# Mutating a nanobody against a DUF4352 protein

The target is a DUF4352 domain-containing protein from Streptomyces griseofuscus. The site consists mostly of loops, with several strand residues, and mixes nonpolar side chains with acidic and small polar ones.

Target sequence: MGAKKVINDGANDVHLVIQAAEYEQPYKGPQPQKPEDFQGGDVWATIYVKVCNLSGPDISVSQTPWSLEYADGTSIEVTGSTGGDMPKPEFPMDRAVEAGRCAAGLIAYPVPSDKKPERVVYAPDGLDPVEWAADK

Starting nanobody: DVQLQASGGGSVQAGGSLRLSCVASQNILSFNLMGWYRQVPGSQRERVALISSVFTNYAGSVEGRFTISRDNAKNSIYLQMNNLKPEDSAVYYCRAVRLLAYWGQGTQVTVSS

Predicted structure:
């Protein structure tokens, strides 16, 4: 966790610096009530992420390409809930980021309380996945 | 290049229903996120509904009344709008997102009391 990683997509003239800076389980700040059973977890966990657009066209950032992967091969994705009591500062679900600008914030996941993910994965459409080992 | 063609707008009385359609020129499975935004003159576009492979998301003002859906075979997303209110009157825009993002042309929805 914390390493800055560079993405260069020359085909679309996209140049990014991305970072999964922190993993927290359970999340201890202001948050919604415990995840519902249909959401698949016992507690909220968060990642703090940053995406910087170095040069080229505007990009759109989202929570959707960020996931948690477990040693057993399962993954946990966002619930799609935004705003309200979700952990703040909240990483955008859909925001344009101009060249020279960044977006940063928290993404929340409903996770099992008794295990931790092996890694955080960033896999935007059409790019090879980028990974960070999660802290235990 | 990605093109999005929105349709289905029109005029309706309060309490009525409309269904918006958006057809993409590319396979919609290639987008991380698609959705609908709306704009009233003098305001910024506001999110109405989003859809991905794993979730849907709604603005609080439309939740329970609007339903977003997609048909992968037709490269289309839809917005079913029920129990329409005058405050739902706006130009509705289709949006598709991967690292780059794309807008359709708007379709006007007008709800009279």

Residues are numbered sequentially along each chain, not by an antibody scheme. Each variant is made from the working design, the best so far, and compared with it. All complexes and binding outcomes here are computed, not measured.

## 1. Leu99Phe

The binder's Leu99, in CDR3, rests against target Leu16, Pro124 and Leu127 and shares a backbone hydrogen bond with Ser60. In a word, the prediction for Leu99Phe is worse. The variant has no reliable pose, so contacts cannot explain why the ring fares poorly in this setting.

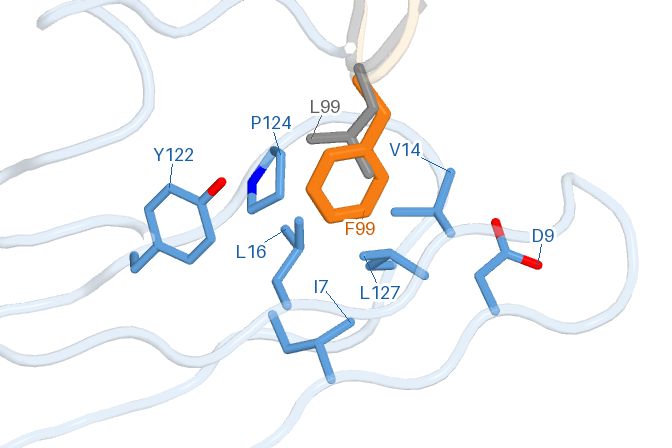
Leu99Phe, with the old side chain gray and the new one orange, near target Val14, Leu16, Pro124 and Leu127 in blue. Each close-up shows one of several predicted models, with close polar atoms joined by dashes; the text counts only contacts that most of the models share.

## 2. Leu33Thr + Leu50Ile + Leu99Thr

Leu99 changes alongside CDR1's Leu33, which touches target Met93 and Asp94, and CDR2's Leu50, which also touches Met93. Predicted affinity: greatly worsened. No dependable pose emerges. Two small polar threonines may sacrifice nonpolar packing, but no single mutation can be blamed.

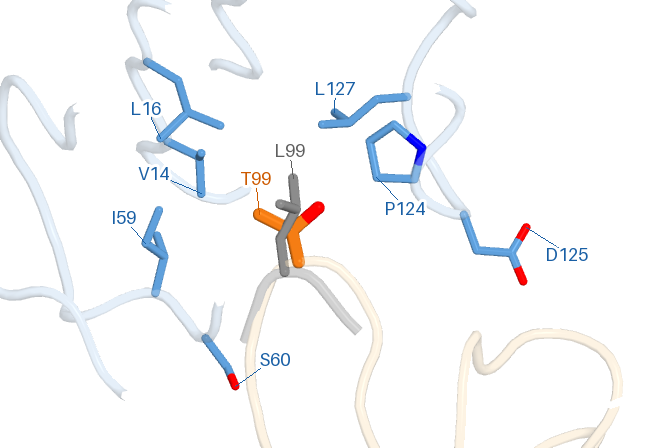
Leu99Thr near target Leu16, Ser60, Pro124 and Leu127.

## 3. Phe55Ile

Phe55, in CDR2, lies against target Thr64, Val78, Thr79, Gly80 and Met93. Built from the working design, this variant is the stronger predicted binder, and it carries forward.

Isoleucine keeps those contacts except Met93, which binder Leu33 also loses. Meanwhile, binder Asn32 reaches target Pro124 and binder Val97 reaches target Ser60. The smaller side chain may let the nanobody seat differently.

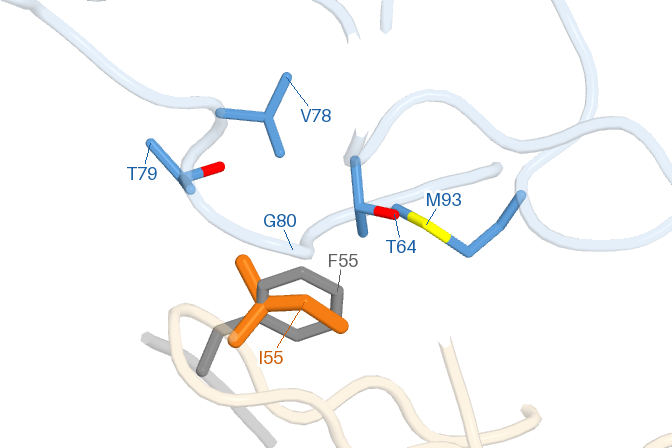
Phe55Ile beside target Thr64, Val78, Thr79, Gly80 and Met93.

## 4. Val54Lys

CDR2's Val54 touches target Glu77. Summed up in a word, the modeled result is better, so Lys54 stays. Lysine keeps that contact, and neighboring Ile55 now reaches target Met93. A positive charge beside an acidic side chain plausibly helps, although no salt bridge appears in this model.

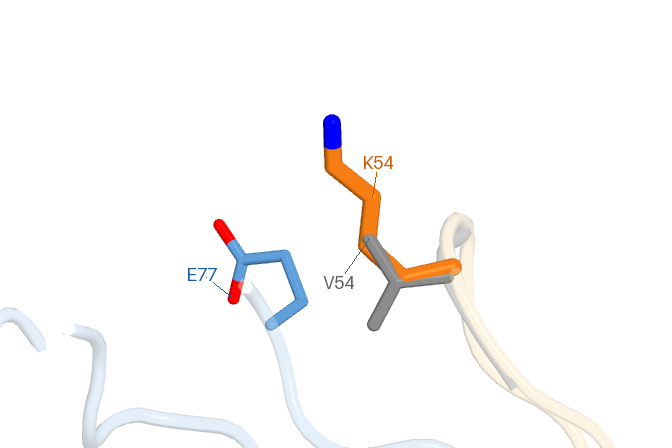
Val54Lys beside target Glu77.

## 5. Asn57Met

In the working design, CDR2's Asn57 hydrogen-bonds to target Thr82 and the backbone of Gly80. Computed affinity: sharply worsened. The variant cannot be placed with confidence. Methionine lacks asparagine's amide, so losing those bonds is a likely cause.

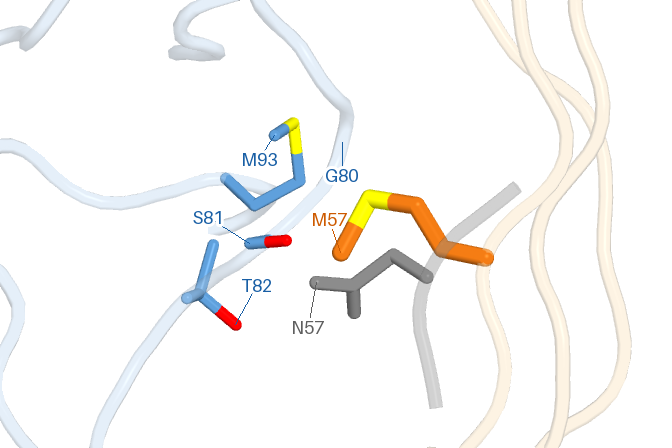
Asn57Met near target Gly80, Ser81, Thr82 and Met93.

## 6. Asn32Pro

Asn32, in CDR1, touches target Pro124 and Asp125 and hydrogen-bonds to the latter's backbone. Against the working design, the variant is predicted to bind far more weakly.

Proline still touches Asp125 but cannot donate a hydrogen bond, and it may distort the loop: adjacent Leu33 loses target Asp94. New contacts from binder Leu99 to target Val14 and Ile59 do not compensate.

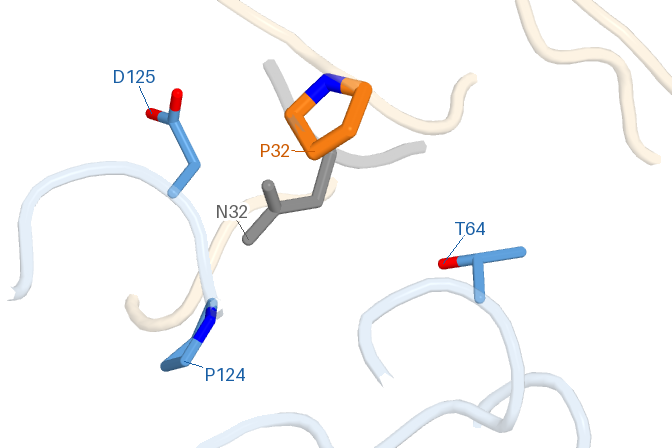
Asn32Pro near target Thr64, Pro124 and Asp125.

## 7. Leu33Thr + Leu50Ala

The binder's Leu33 and Leu50 cover target Asp94 and Met93, respectively. In short, the prediction is far worse. There is no trustworthy pose to inspect. Shortening both leucines may leave this target loop poorly packed, though their effects cannot be separated.

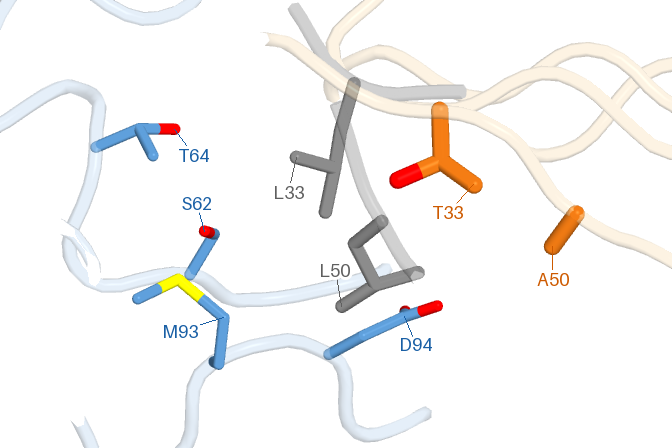
Leu33Thr + Leu50Ala near target Met93 and Asp94.

## 8. Asn57Arg + Leu99Asp + Leu100Phe

Binder Asn57 bonds to target Gly80 and Thr82. In CDR3, Leu99 meets target Leu16, Leu127 and Ser60, while Leu100 touches target Asn12 and Pro57. Expected affinity: much worsened.

No convincing pose results. Arginine may be too long for the original hydrogen bonds, and aspartate would put charge on a nonpolar patch, but neither effect is isolated.

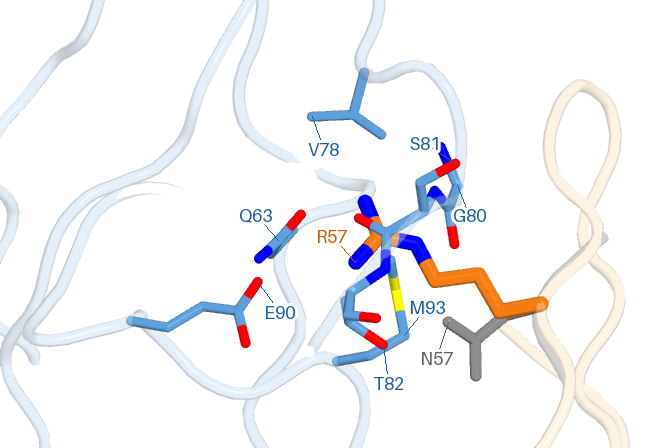
Asn57Arg, laid onto the earlier design's pose, near target Gly80, Thr82, Glu90 and Met93.

## 9. Asn57Asp

The binder's Asn57 amide, bonded to target Gly80 and Thr82, becomes a similarly sized carboxylate. This variant is by far the weaker predicted binder, and its placement is uncertain.

Aspartate's side chain cannot donate a hydrogen bond to a backbone carbonyl, and its charge is costly to bury. Together with the methionine result, this suggests that the amide itself matters.

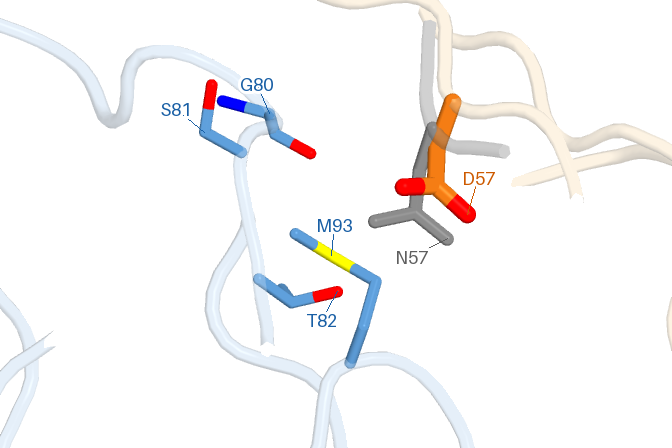
Asn57Asp beside target Gly80, Ser81 and Thr82.

## 10. Asn32Gln + Val97Ser + Leu99Phe

Binder Asn32 meets target Pro124 and Asp125. In CDR3, Val97 touches target Ser60, and Leu99 lies on target Leu16 and Leu127. The one-word prediction is better, and all three mutations join the working design.

Gln32 hydrogen-bonds to target Thr64 and the Asp125 backbone and touches Pro65. Ser97 only grazes the target. Phe99 keeps the backbone bond to target Ser60 and spreads across Val14, Leu16, Ile59, Pro124 and Leu127. Binder Arg98 also gains a bond to the target's Asp125 backbone.

Leu99Phe alone is unfavorable in the starting design, so its effect may depend on context. Perhaps the accompanying or intervening mutations help accommodate the ring.

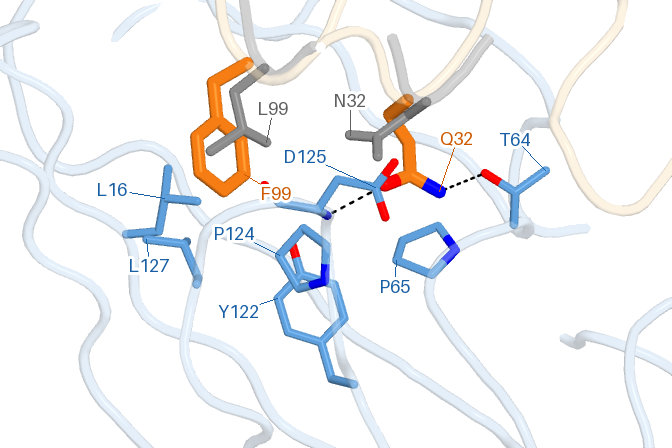
Leu99Phe and Asn32Gln near target Leu16, Thr64, Pro65, Asp125 and Leu127.

## 11. Leu33His + Leu100Val

Binder Leu33 rests on target Asp94, and binder Leu100 on target Asn12 and Pro57. Modeled affinity: greatly worsened.

Histidine keeps Asp94, valine keeps only Pro57, and binder Arg98 loses its packing against target Asp125. These modest changes do not fully explain the drop, though burying a polar histidine may contribute.

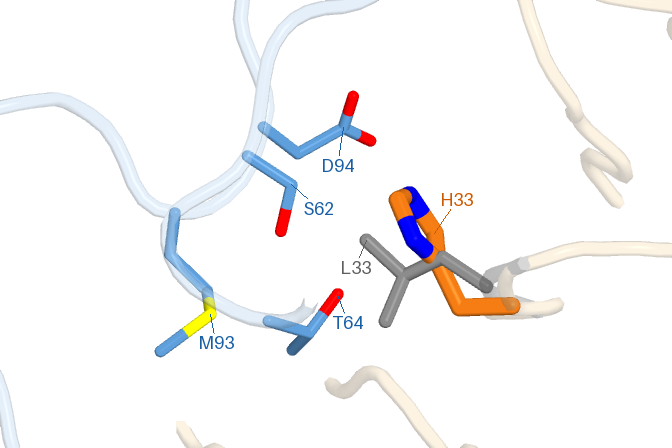
Leu33His near target Ser62, Thr64, Met93 and Asp94.

## 12. Gln32Met + Arg98Gly

The binder's Gln32 and Arg98 both bond to the backbone of target Asp125, and Gln32 also meets target Thr64 and Pro65. Compared with the working design, this is the weaker predicted binder.

Met32 finds no lasting contact, and Gly98 merely brushes target Ser60. Binder Phe31 and Ser97 gain contacts, but Ile55 and Asn57 lose target Met93, and Phe99 loses target Ile59. Lost hydrogen bonds and a more flexible CDR3 could both contribute.

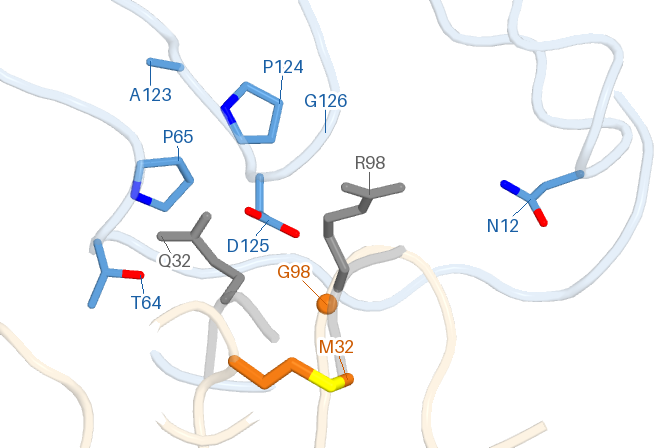
Gln32Met + Arg98Gly near target Thr64, Pro65 and Asp125.

## 13. Lys54His

Binder Lys54 now forms a salt bridge with target Glu77. In a word, the computed outcome is worse. Histidine, usually neutral, offers a hydrogen bond instead, which suggests that the charge is useful. Farther away, binder Gln32 loses its bond to target Thr64, and binder Arg98 its bond to target Asp125.

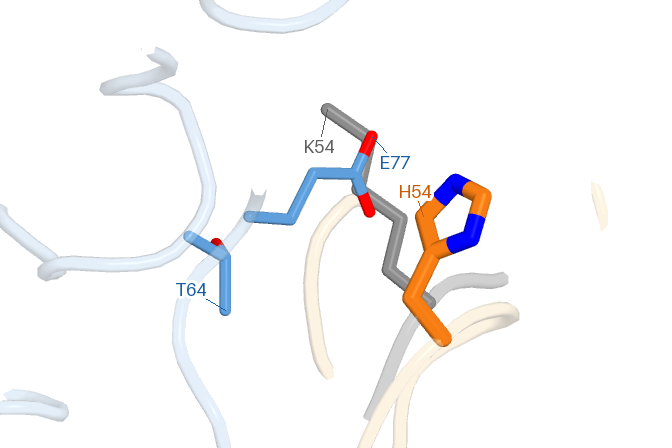
Lys54His beside target Thr64 and Glu77.

## 14. Gln32His + Lys54Arg + Phe99Leu

On the binder, Gln32 bonds to target Thr64 and Asp125, Lys54 pairs with target Glu77, and Phe99 covers the nonpolar patch. Predicted affinity: worsened.

Arginine preserves the salt bridge, but His32 retains only target Pro65, and Leu99's packing shrinks to target Leu16 and Leu127. The latter two changes look the likelier causes, though neither is tested alone.

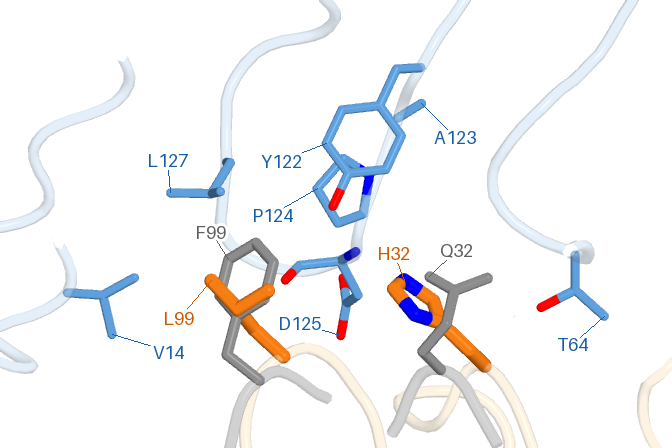
Phe99Leu and Gln32His near target Val14, Thr64, Pro124, Asp125 and Leu127.

## 15. Leu33Glu + Ser97Pro

Binder Leu33 sits against target Asp94, while binder Ser97 lightly contacts target Ser60 and Asp94. The variant is expected to bind far more weakly than the working design. It yields no reliable pose. Glutamate may repel Asp94, and proline may bend CDR3 out of position.

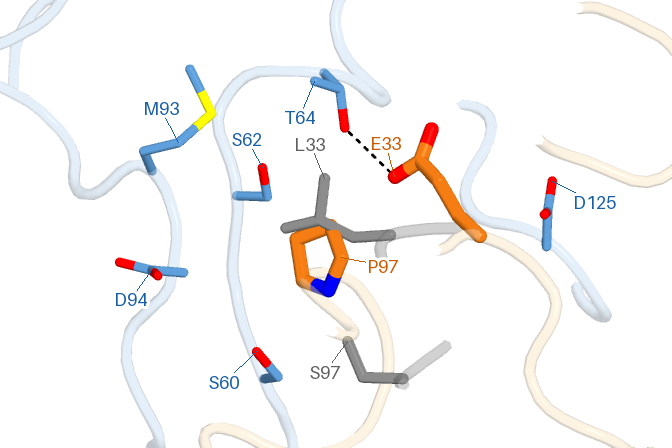
Leu33Glu + Ser97Pro near target Ser60, Met93 and Asp94.

## 16. Arg98Tyr + Leu100Lys

In CDR3, Arg98 lies against target Asp125 and bonds to its backbone, while Leu100 touches target Asn12 and Pro57. Put in a word, the prediction is better, and both mutations are kept.

Tyr98 preserves both Asp125 interactions, Lys100 only skims target Asp58, and binder Gln32 loses its Asp125 bond. The contacts do not clearly explain the gain. Lysine may suit the acidic surroundings, or tyrosine may make the same interactions with less flexibility.

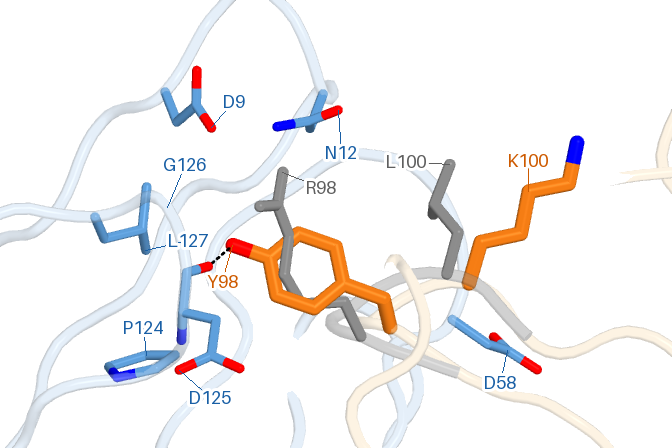
Arg98Tyr + Leu100Lys near target Asn12, Asp58 and Asp125.

## What this target wants

The best design is variant 16, carrying Asn32Gln + Val54Lys + Phe55Ile + Val97Ser + Arg98Tyr + Leu99Phe + Leu100Lys. It is predicted to bind far better than the starting nanobody, with a confidently modeled interface.

Final sequence: DVQLQASGGGSVQAGGSLRLSCVASQNILSFQLMGWYRQVPGSQRERVALISSKITNYAGSVEGRFTISRDNAKNSIYLQMNNLKPEDSAVYYCRASYFKAYWGQGTQVTVSS

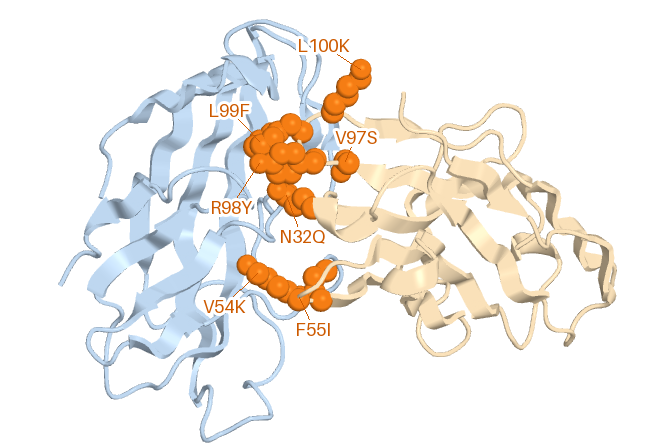
The final complex, with the target pale blue, the binder pale orange and side chains that differ from the start as orange spheres.

The predictions favor keeping binder Asn57 for hydrogen bonds to target Gly80 and Thr82, and binder Leu33 and Leu50 over target Asp94 and Met93. The binder's Tyr37 and Arg95 also engage Asp94, by hydrogen bond and salt bridge respectively, though neither is varied.

In CDR2, they favor a positive charge at 54 facing target Glu77, and isoleucine over phenylalanine at 55. With support only from combined mutations, they also favor binder Gln32 beside target Pro65, Tyr98 against target Asp125, and Phe99 on the nonpolar patch with its backbone bonded to target Ser60. Binder positions 97 and 100 accept serine and lysine while making little contact.

The predictions argue against replacing the binder's Asn57 or putting proline at 32. They also disfavor every tested combination that places a polar or acidic side chain at binder position 33 or 99.